# Sequence edits to a minibinder against a putative pre-16S rRNA nuclease

The target was a putative pre-16S rRNA nuclease from Ferrimicrobium.

Target sequence: MRAAGFDPGERRIGMAISVGEASFPLEVIQRVEGWLDRVRQLLEEYGVDVLVVGVPLSLDGGETESTRMARRFIAELSRIVDLPVVEVDERFSSRSVERALTEAGVSMRDQRGRVDDLAAADILQRYLDGLGNA

Starting binder sequence: SAMIEEMIKPLYKFAKRSVKDFVEDMDEALEEGDEEEQATVLSDFSKSLTAIKDNAQRIIRAYERQ

The predicted pose of the binder on its target:
Amino acid sequence: MRAAGFDPGERRIGMAISVGEASFPLEVIQRVEGWLDRVRQLLEEYGVDVLVVGVPLSLDGGETESTRMARRFIAELSRIVDLPVVEVDERFSSRSVERALTEAGVSMRDQRGRVDDLAAADILQRYLDGLGNA
Amino acid sequence: SAMIEEMIKPLYKFAKRSVKDFVEDMDEALEEGDEEEQATVLSDFSKSLTAIKDNAQRIIRAYERQ
């Protein structure tokens, strides 16, 4: 079984891949024309069986923009591949907090997204660790 | 083994990209004299190096179990 992990963003998508019980960062995909074709190509190249997507699920019963964007990303993937999708809770991750601070204008850090696939690997690793929880 | 080779491939690709990104980003930050950007580029590279090291150690342990 091969899993791909995703950290979806407005401008970039972090992608990771599983080998056995370990996750590895794979690629940061720019959200430009053809981005879905690049994702499909990688899914085929690595023989992916399951999609693992980070989603910041709301604690207070409301959805954030990050929640809606992640769900749109899942919908887009579902149109090009017929693979199961697993959502991983990102509500309190350092990544989710950093994004919220940047959106609110509190953080002035200029982000190039160079480590977005490391974020995807962390998401995927949490899923893989949960499978071994027996 | 096939599993070890499957781990090497993504590590190799990530390490190569990480060095390329660092060189390009730091060249720009140094040229502009932007010290905040220099620190950001170093921080990102440090995170990448930690991941490379950790994943290389996973692969080494896989060899040891063969």

All structures were modelled, and all effects on binding were predicted from them rather than measured.

## 1. Thr40→Ser and Lys47→Met

Predicted binding after Thr40→Ser and Lys47→Met, both in binder helix 2, was stronger. Thr40 had only grazed target Asp110, whereas Ser40 hydrogen-bonded to target Arg112, which also gained a salt bridge from binder Asp44. Met47 lay lightly against target Val115 and Leu118, a nonpolar patch that probably suited it better than the charged lysine. Their separate contributions were unknown, and both edits entered the parent sequence, the best design so far.

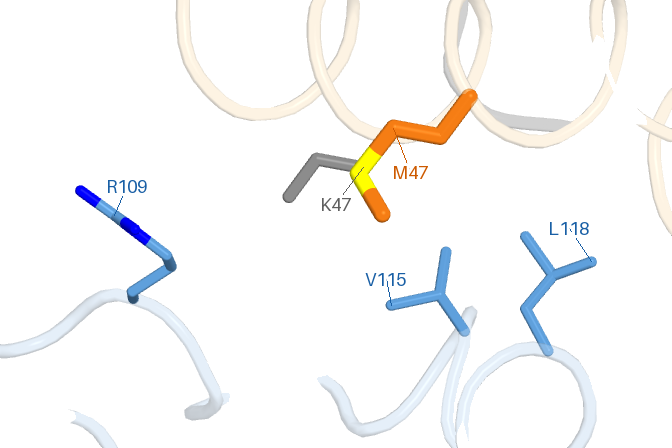
Lys47→Met near target Arg109, Val115 and Leu118, with the old side chain gray, the new one orange and target residues blue. Dashes in these pictures mark polar contacts in a single prediction; only those that persist from model to model count as bonds in the text.

## 2. Lys9→Trp, Phe14→Met, Asp25→Gln and Asn55→Met

The mutant with Lys9→Trp, Phe14→Met, Asp25→Gln and Asn55→Met was a far weaker predicted binder than the parent sequence and was discarded. It could not be placed reliably on the target. Previously, Lys9 had paired with target Glu45 and Asp25 with target Arg112 and Arg114, salt bridges that neutral replacements could not make. Also at risk was the packing of Phe14 against target Pro25, Asp117 and Leu118, and of Asn55 against target Phe24.

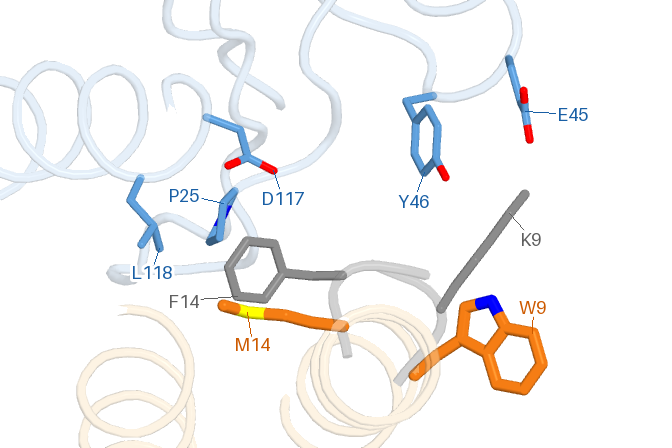
Phe14→Met and Lys9→Trp with target Pro25, Glu45, Tyr46, Asp117 and Leu118.

## 3. Phe14→Glu, Glu37→Asp, Asp44→Ser and Ser48→Glu

Given Phe14→Glu, Glu37→Asp, Asp44→Ser and Ser48→Glu, modelled binding dropped steeply. The binder shifted, and Glu14 retained only the contact with target Pro25. Positions 37 and 44 both lost their salt bridges to target Arg112, while binder Glu6 lost its pairing with target Arg2. New contacts from Asp37 to target Arg109 and from Glu48 to target Leu118 apparently did not compensate, and the parent sequence stood.

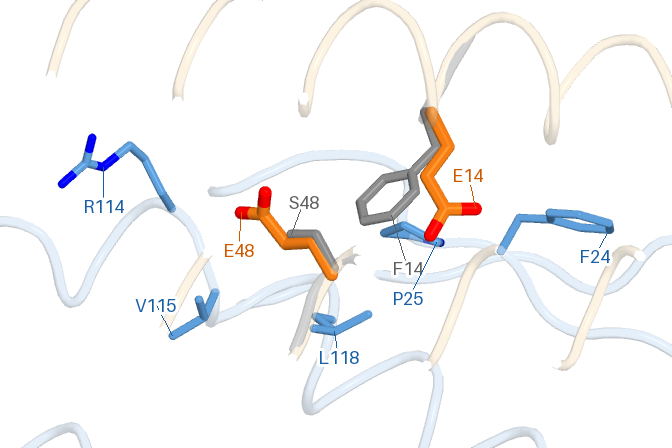
Phe14→Glu and Ser48→Glu near target Pro25, Val115 and Leu118, with the old binder laid onto the new pose.

## 4. Met3→Phe, Phe14→Ile, Asp21→Glu and Asn55→Gln

The computed change in binding for Met3→Phe, Phe14→Ile, Asp21→Glu and Asn55→Gln was a large decrease, and none was kept. No dependable pose emerged to explain it. Asp21 had paired with target Arg114 and Asn55 had rested on target Phe24, so lengthening them may have spoiled the fit. The branched Ile14, or the added bulk where Met3 had brushed target Val19, could equally have contributed.

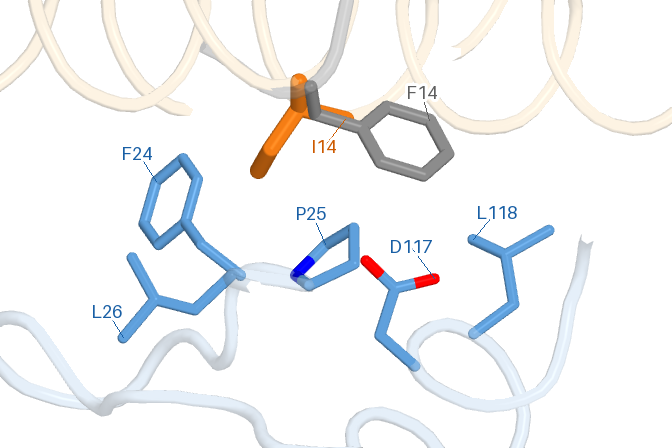
Phe14→Ile near target Phe24, Pro25, Asp117 and Leu118, with the mutant laid onto the earlier pose.

## 5. Phe14→Asn and Glu28→Lys

Binding after Phe14→Asn and Glu28→Lys, both in helix 1, was predicted to be weaker. Asn14 stayed against target Pro25 and hydrogen-bonded to target Asp117, but gave up the ring's packing on target Leu118. Position 28 had no stable contact in either form, although a positive charge may have been unfavorable near the target's arginine-rich loop. The two effects could not be separated, and the mutant was set aside.

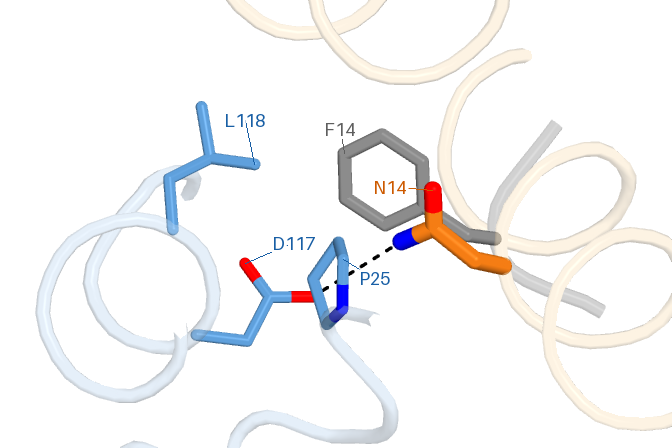
Phe14→Asn with target Pro25, Asp117 and Leu118.

## 6. Arg17→Met and Glu37→Trp

With Arg17→Met and Glu37→Trp, the binder was a far weaker predicted hit than the parent sequence, which was retained. Arg17 had formed a salt bridge with target Asp117 and a hydrogen bond to the backbone of target Arg114, a residue Met17 merely brushed. Trp37 lay against target Arg109 in place of the salt bridge to target Arg112. Binder Asp25 also lost its pairing with target Arg114, and these losses seemingly outweighed new salt bridges from binder Glu32 and Asp34 to target Arg109.

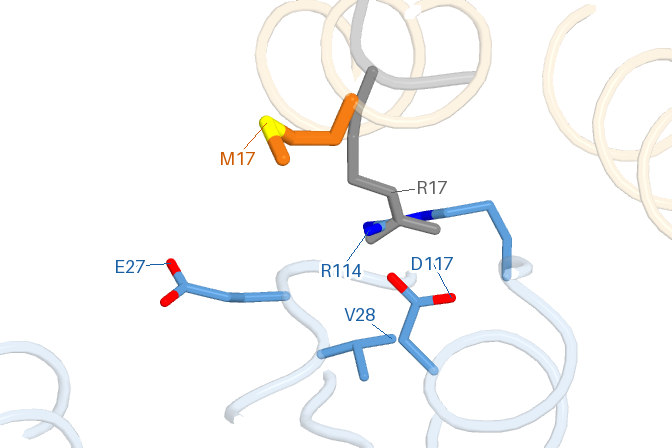
Arg17→Met with target Glu27, Val28, Arg114 and Asp117.

## 7. Met3→Val, Phe14→Ile, Val41→Glu and Asp44→Trp

Expected binding, given Met3→Val, Phe14→Ile, Val41→Glu and Asp44→Trp, fell sharply, and the edits were dropped. The mutant's placement was uncertain. Asp44 in helix 2 had paired with target Arg112 and rested on target Val115, where a large, uncharged tryptophan was plausibly a poor fit. Phe14→Ile had now appeared in two poor mutants, though never alone.

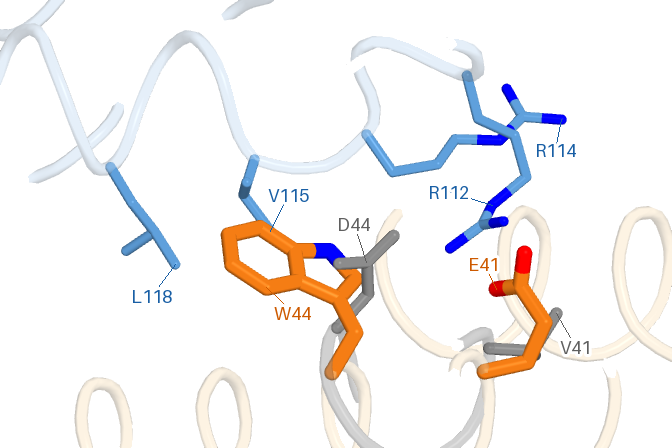
Asp44→Trp and Val41→Glu near target Arg112, Arg114, Val115 and Leu118, with the mutant laid onto the earlier pose.

## 8. Lys9→Arg, Lys13→Glu, Leu30→Met and Arg58→Ser

For Lys9→Arg, Lys13→Glu, Leu30→Met and Arg58→Ser, the prediction was a large decrease in binding. Arg58 had lain against target Ala22 and hydrogen-bonded to the backbone of target Ser23, which a short serine might not reach. Lys13→Glu reversed a charge beside target Tyr46, close to where Lys9 had paired with target Glu45. Without a trustworthy pose the cause remained open, and the parent sequence was unchanged.

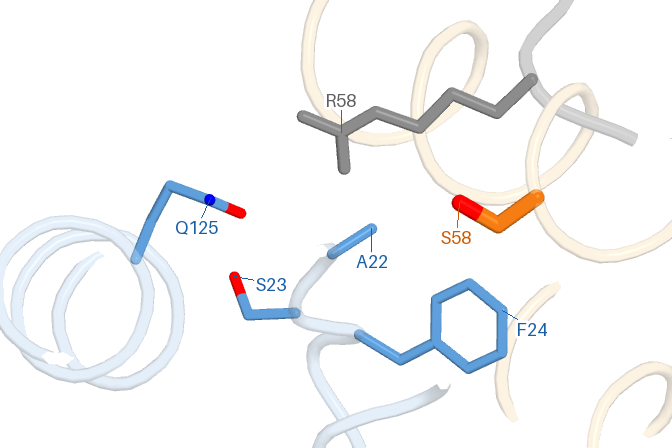
Arg58→Ser with target Ala22, Ser23, Phe24 and Gln125.

## 9. Pro10→Leu and Leu30→Arg

Modelled binding after Pro10→Leu and Leu30→Arg was stronger. Leu10 kept the proline's contacts with Ile17 and Phe24 on the target's strands and also reached target Tyr46. Leucine offers more nonpolar surface and restores the backbone amide hydrogen that proline lacks, so it may have improved both packing and the stability of helix 1. Binder Ile59 also settled against target Phe24, while binder Lys9 lost its salt bridge. Arg30 had no lasting target contact, though an indirect contribution was possible. Both edits joined the parent sequence.

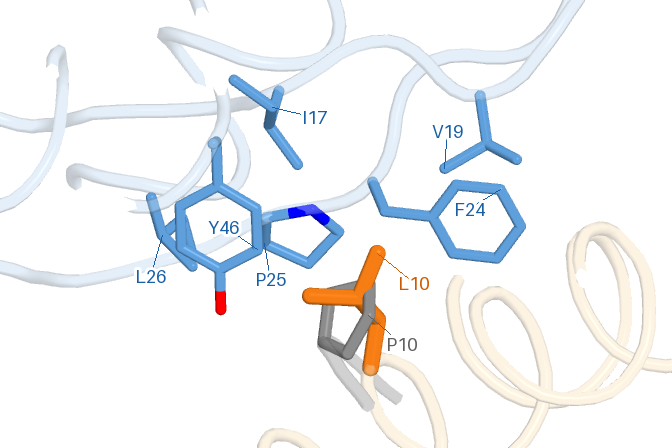
Pro10→Leu with target Ile17, Val19, Phe24 and Tyr46.

## 10. Met3→Glu, Asp54→Gln, Ala62→Val and Glu64→Arg

The mutant with Met3→Glu, Asp54→Gln, Ala62→Val and Glu64→Arg was comparable to the parent sequence in predicted binding. Glu3 rested on target Val19 as methionine had, and the three helix 2 positions made no persistent target contact before or after. The unchanged contacts were consistent with this outcome, and the edits were not adopted.

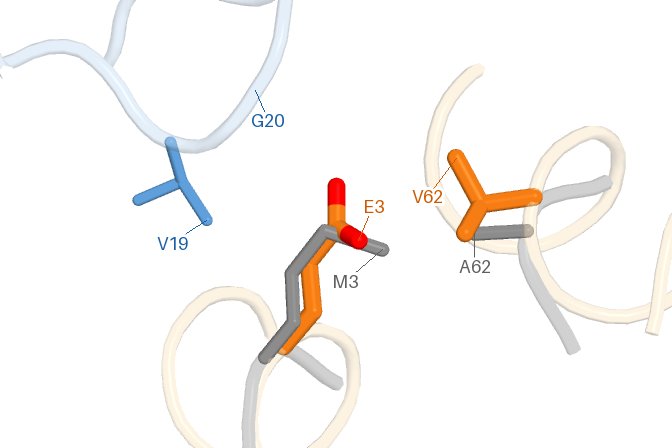
Met3→Glu and Ala62→Val with target Val19 and Gly20.

## 11. Met3→Glu, Phe14→Asn, Lys53→Asp and Arg58→Ala

Given Met3→Glu, Phe14→Asn, Lys53→Asp and Arg58→Ala, computed binding rose, and all four entered the parent sequence. By this stage Phe14 packed only against target Pro25. Asn14 preserved that contact and added a hydrogen bond to the proline's backbone. The ring therefore had less packing to lose than in mutant 5, which might explain the contrast, as might the different accompanying edits.

Glu3 only skimmed target Val19 and Gly20, Asp53 had no stable contact, and Ala58 gave up a hydrogen bond to target Gln125. Elsewhere, binder Met47 packed more closely against target Val115, and binder Arg17 lost its hydrogen bond to target Arg114. No single edit could be credited.

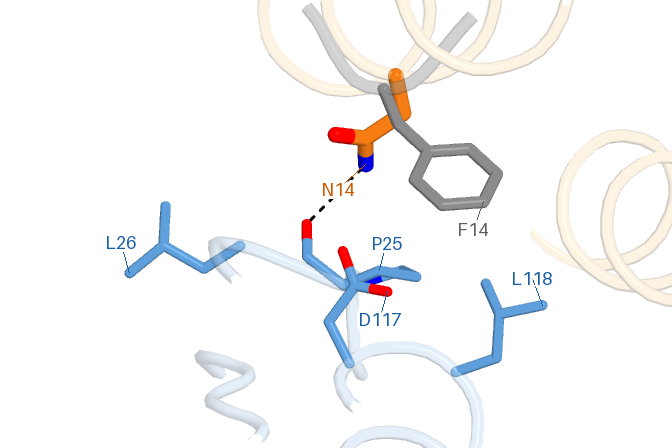
Phe14→Asn with target Pro25, Leu26, Asp117 and Leu118.

## 12. Arg17→Asn and Glu37→Tyr

The predicted change in binding for Arg17→Asn and Glu37→Tyr was essentially none, and the parent sequence stayed. Asn17 lost the salt bridge to target Asp117, while Tyr37 still lay against target Arg112 without pairing with its charge. Both salt bridges thus seemed dispensable here. The large loss in mutant 6 may have depended on its particular replacements or on the earlier background.

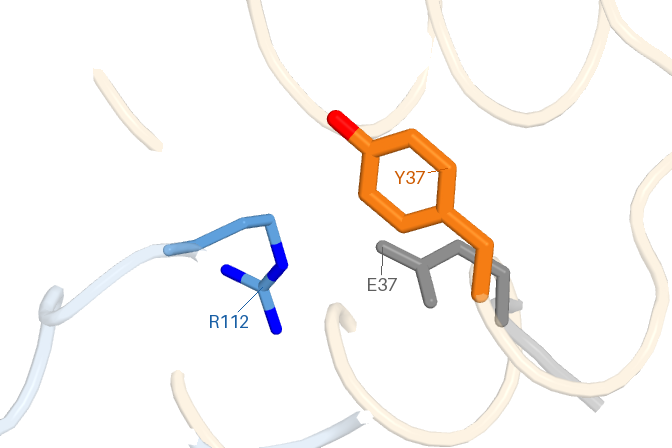
Glu37→Tyr with target Arg112.

## 13. Asp21→Asn and Asp25→Glu

Binding after Asp21→Asn and Asp25→Glu was expected to be weaker, and neither was retained. These positions lay one turn apart on helix 1. The neutral Asn21 lost hold of target Arg114, and Glu25 paired only with that arginine, whereas the shorter aspartate had also engaged target Arg112. Binder Glu37, Ser40 and Asp44 gained interactions with target Arg114, suggesting that the arrangement of charges mattered more than simply adding partners.

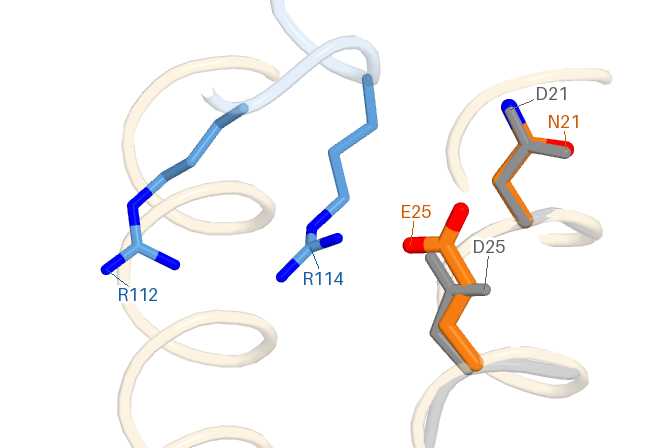
Asp25→Glu and Asp21→Asn with target Arg112 and Arg114.

## 14. Glu6→Tyr and Asp21→Glu

With Glu6→Tyr and Asp21→Glu, the binder was a weaker predicted hit than the parent sequence and was not pursued. Tyr6 kept the contact with target Val19 and added target Tyr46, but forfeited the salt bridge to target Arg2. Glu21 maintained the aspartate's interactions with target Arg114. The lost charge at position 6 was the more visible explanation, although a cost from lengthening position 21 could not be excluded.

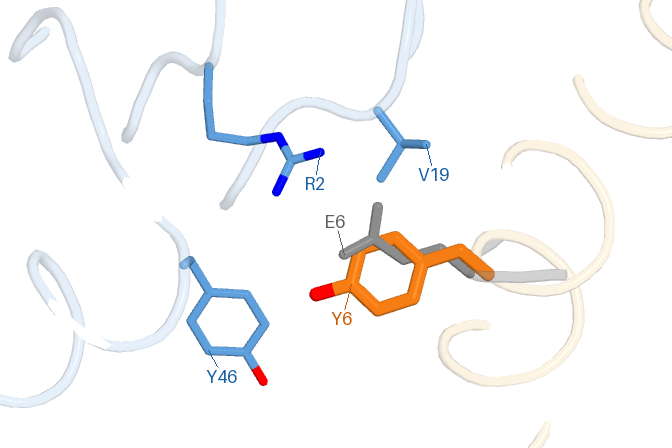
Glu6→Tyr with target Arg2, Val19 and Tyr46.

## 15. Leu10→Val, Ser40→Glu, Met47→Leu and Asn55→Phe

Modelled binding, given Leu10→Val, Ser40→Glu, Met47→Leu and Asn55→Phe, dropped greatly, leaving the parent sequence in place. No convincing pose was found. The smaller Val10 may have fallen short of target Ile17 and Phe24, and Phe55 lacked the amide of Asn55, which had hydrogen-bonded to the backbone of target Ser23. The hydrogen bonding of Ser40 to target Arg112 and the packing of Met47 against target Val115 may also have suffered.

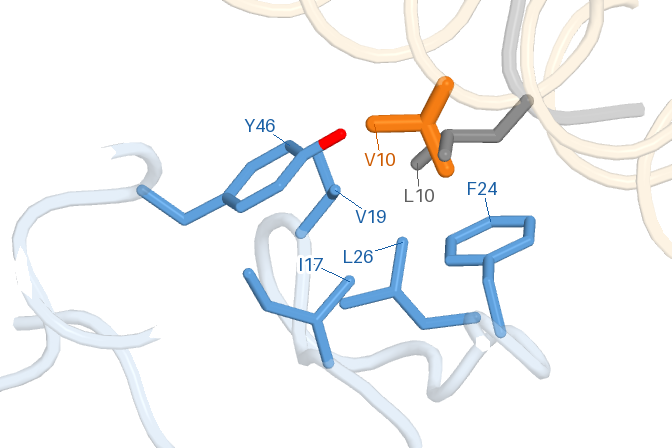
Leu10→Val with target Ile17, Val19, Phe24, Leu26 and Tyr46.

## 16. Glu3→Asn, Leu10→Tyr, Ser43→Gln and Ala51→Ile

The computed effect of Glu3→Asn, Leu10→Tyr, Ser43→Gln and Ala51→Ile was a large decrease in binding. Tyr10 contacted target Ile17, Val19, Phe24 and Tyr46 and hydrogen-bonded to target Arg2. Ile51 met target Glu27, Val28 and Asp117, whereas alanine had just grazed target Leu118. However, the binder moved, separating its Asn14 from target Pro25 and ending the packing of its Asp21 against target Arg114. The larger side chains probably gained local contacts at the expense of the overall fit, and the mutant was rejected.

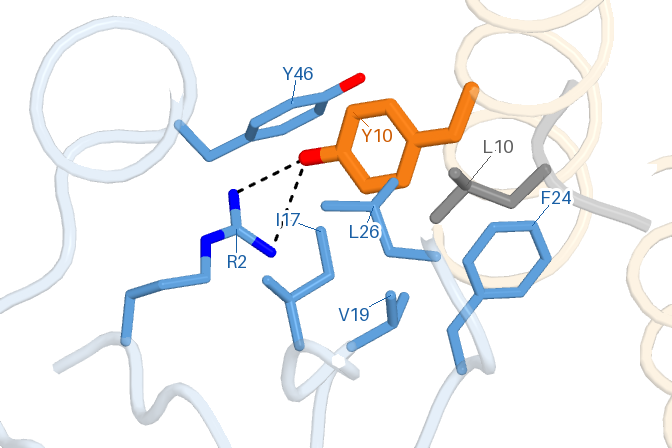
Leu10→Tyr with target Arg2, Ile17, Val19, Phe24 and Tyr46.

## 17. Glu3→Asn, Met7→Lys, Leu10→Tyr and Val41→Lys

Predicted binding after Glu3→Asn, Met7→Lys, Leu10→Tyr and Val41→Lys was far weaker, and none was carried forward. The complex could not be modelled with confidence. Met7 had covered the nonpolar target Val19 and Phe24, and Val41 had lain against target Arg112, so the lysines plausibly buried one charge and placed another beside a like charge. The bulky Tyr10 may again have contributed.

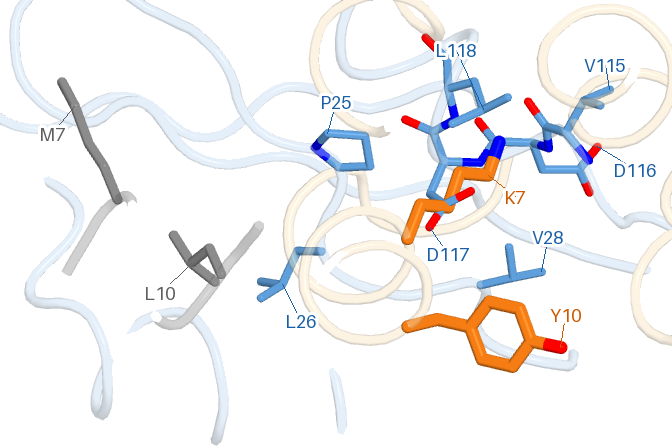
Leu10→Tyr and Met7→Lys with target Pro25, Leu26, Asp117 and Leu118, the mutant laid onto the earlier pose.

## The final design and the target's preferences

The best design was mutant 11, with a confidently modelled interface and far better predicted binding than the start. It carried Met3→Glu, Pro10→Leu, Phe14→Asn, Leu30→Arg, Thr40→Ser, Lys47→Met, Lys53→Asp and Arg58→Ala.

Final binder sequence: SAEIEEMIKLLYKNAKRSVKDFVEDMDEAREEGDEEEQASVLSDFSMSLTAIDDNAQAIIRAYERQ

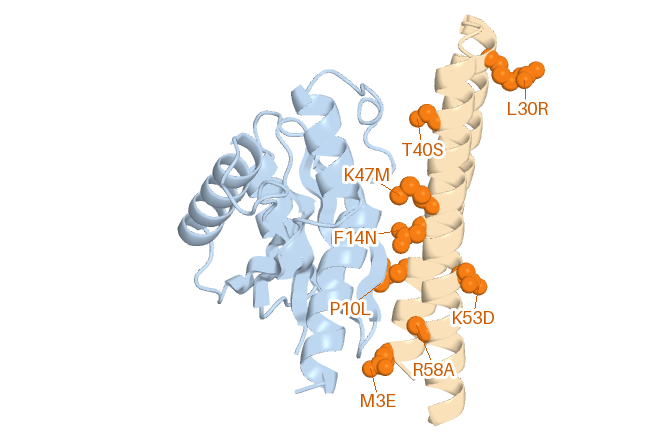
The whole final complex, with the target pale blue, the binder pale orange and side chains that differ from the start as orange spheres.

On the target's strands, the predictions favored medium-sized nonpolar side chains, binder Met7 and Leu10, over target Ile17, Val19 and Phe24. Polar binder residues bordered this patch: Glu6 paired with target Arg2, and Asn14 and Asn55 hydrogen-bonded to the target backbone at Pro25 and Ser23, respectively. Asparagine at position 14 was favored in only one of its two settings.

At the target's loop, the predictions favored acidic side chains around Arg112 and Arg114, particularly binder aspartates at 21, 25 and 44. These were supported by a small hydrogen-bonding Ser40, a nonpolar Val41, and Met47 against target Val115. Binder Arg17 and Glu37 were replaceable in one background, and positions 3, 54, 62 and 64 tolerated change.

The predictions disfavored mutants that removed the acids at binder positions 6, 21, 25 or 44, lengthened those at 21 or 25, or put lysine at 7 and 41. The same held for valine or tyrosine at 10, isoleucine, methionine or glutamate at 14, and larger residues at 55. Because every mutant combined edits, these preferences remained inferences about individual positions.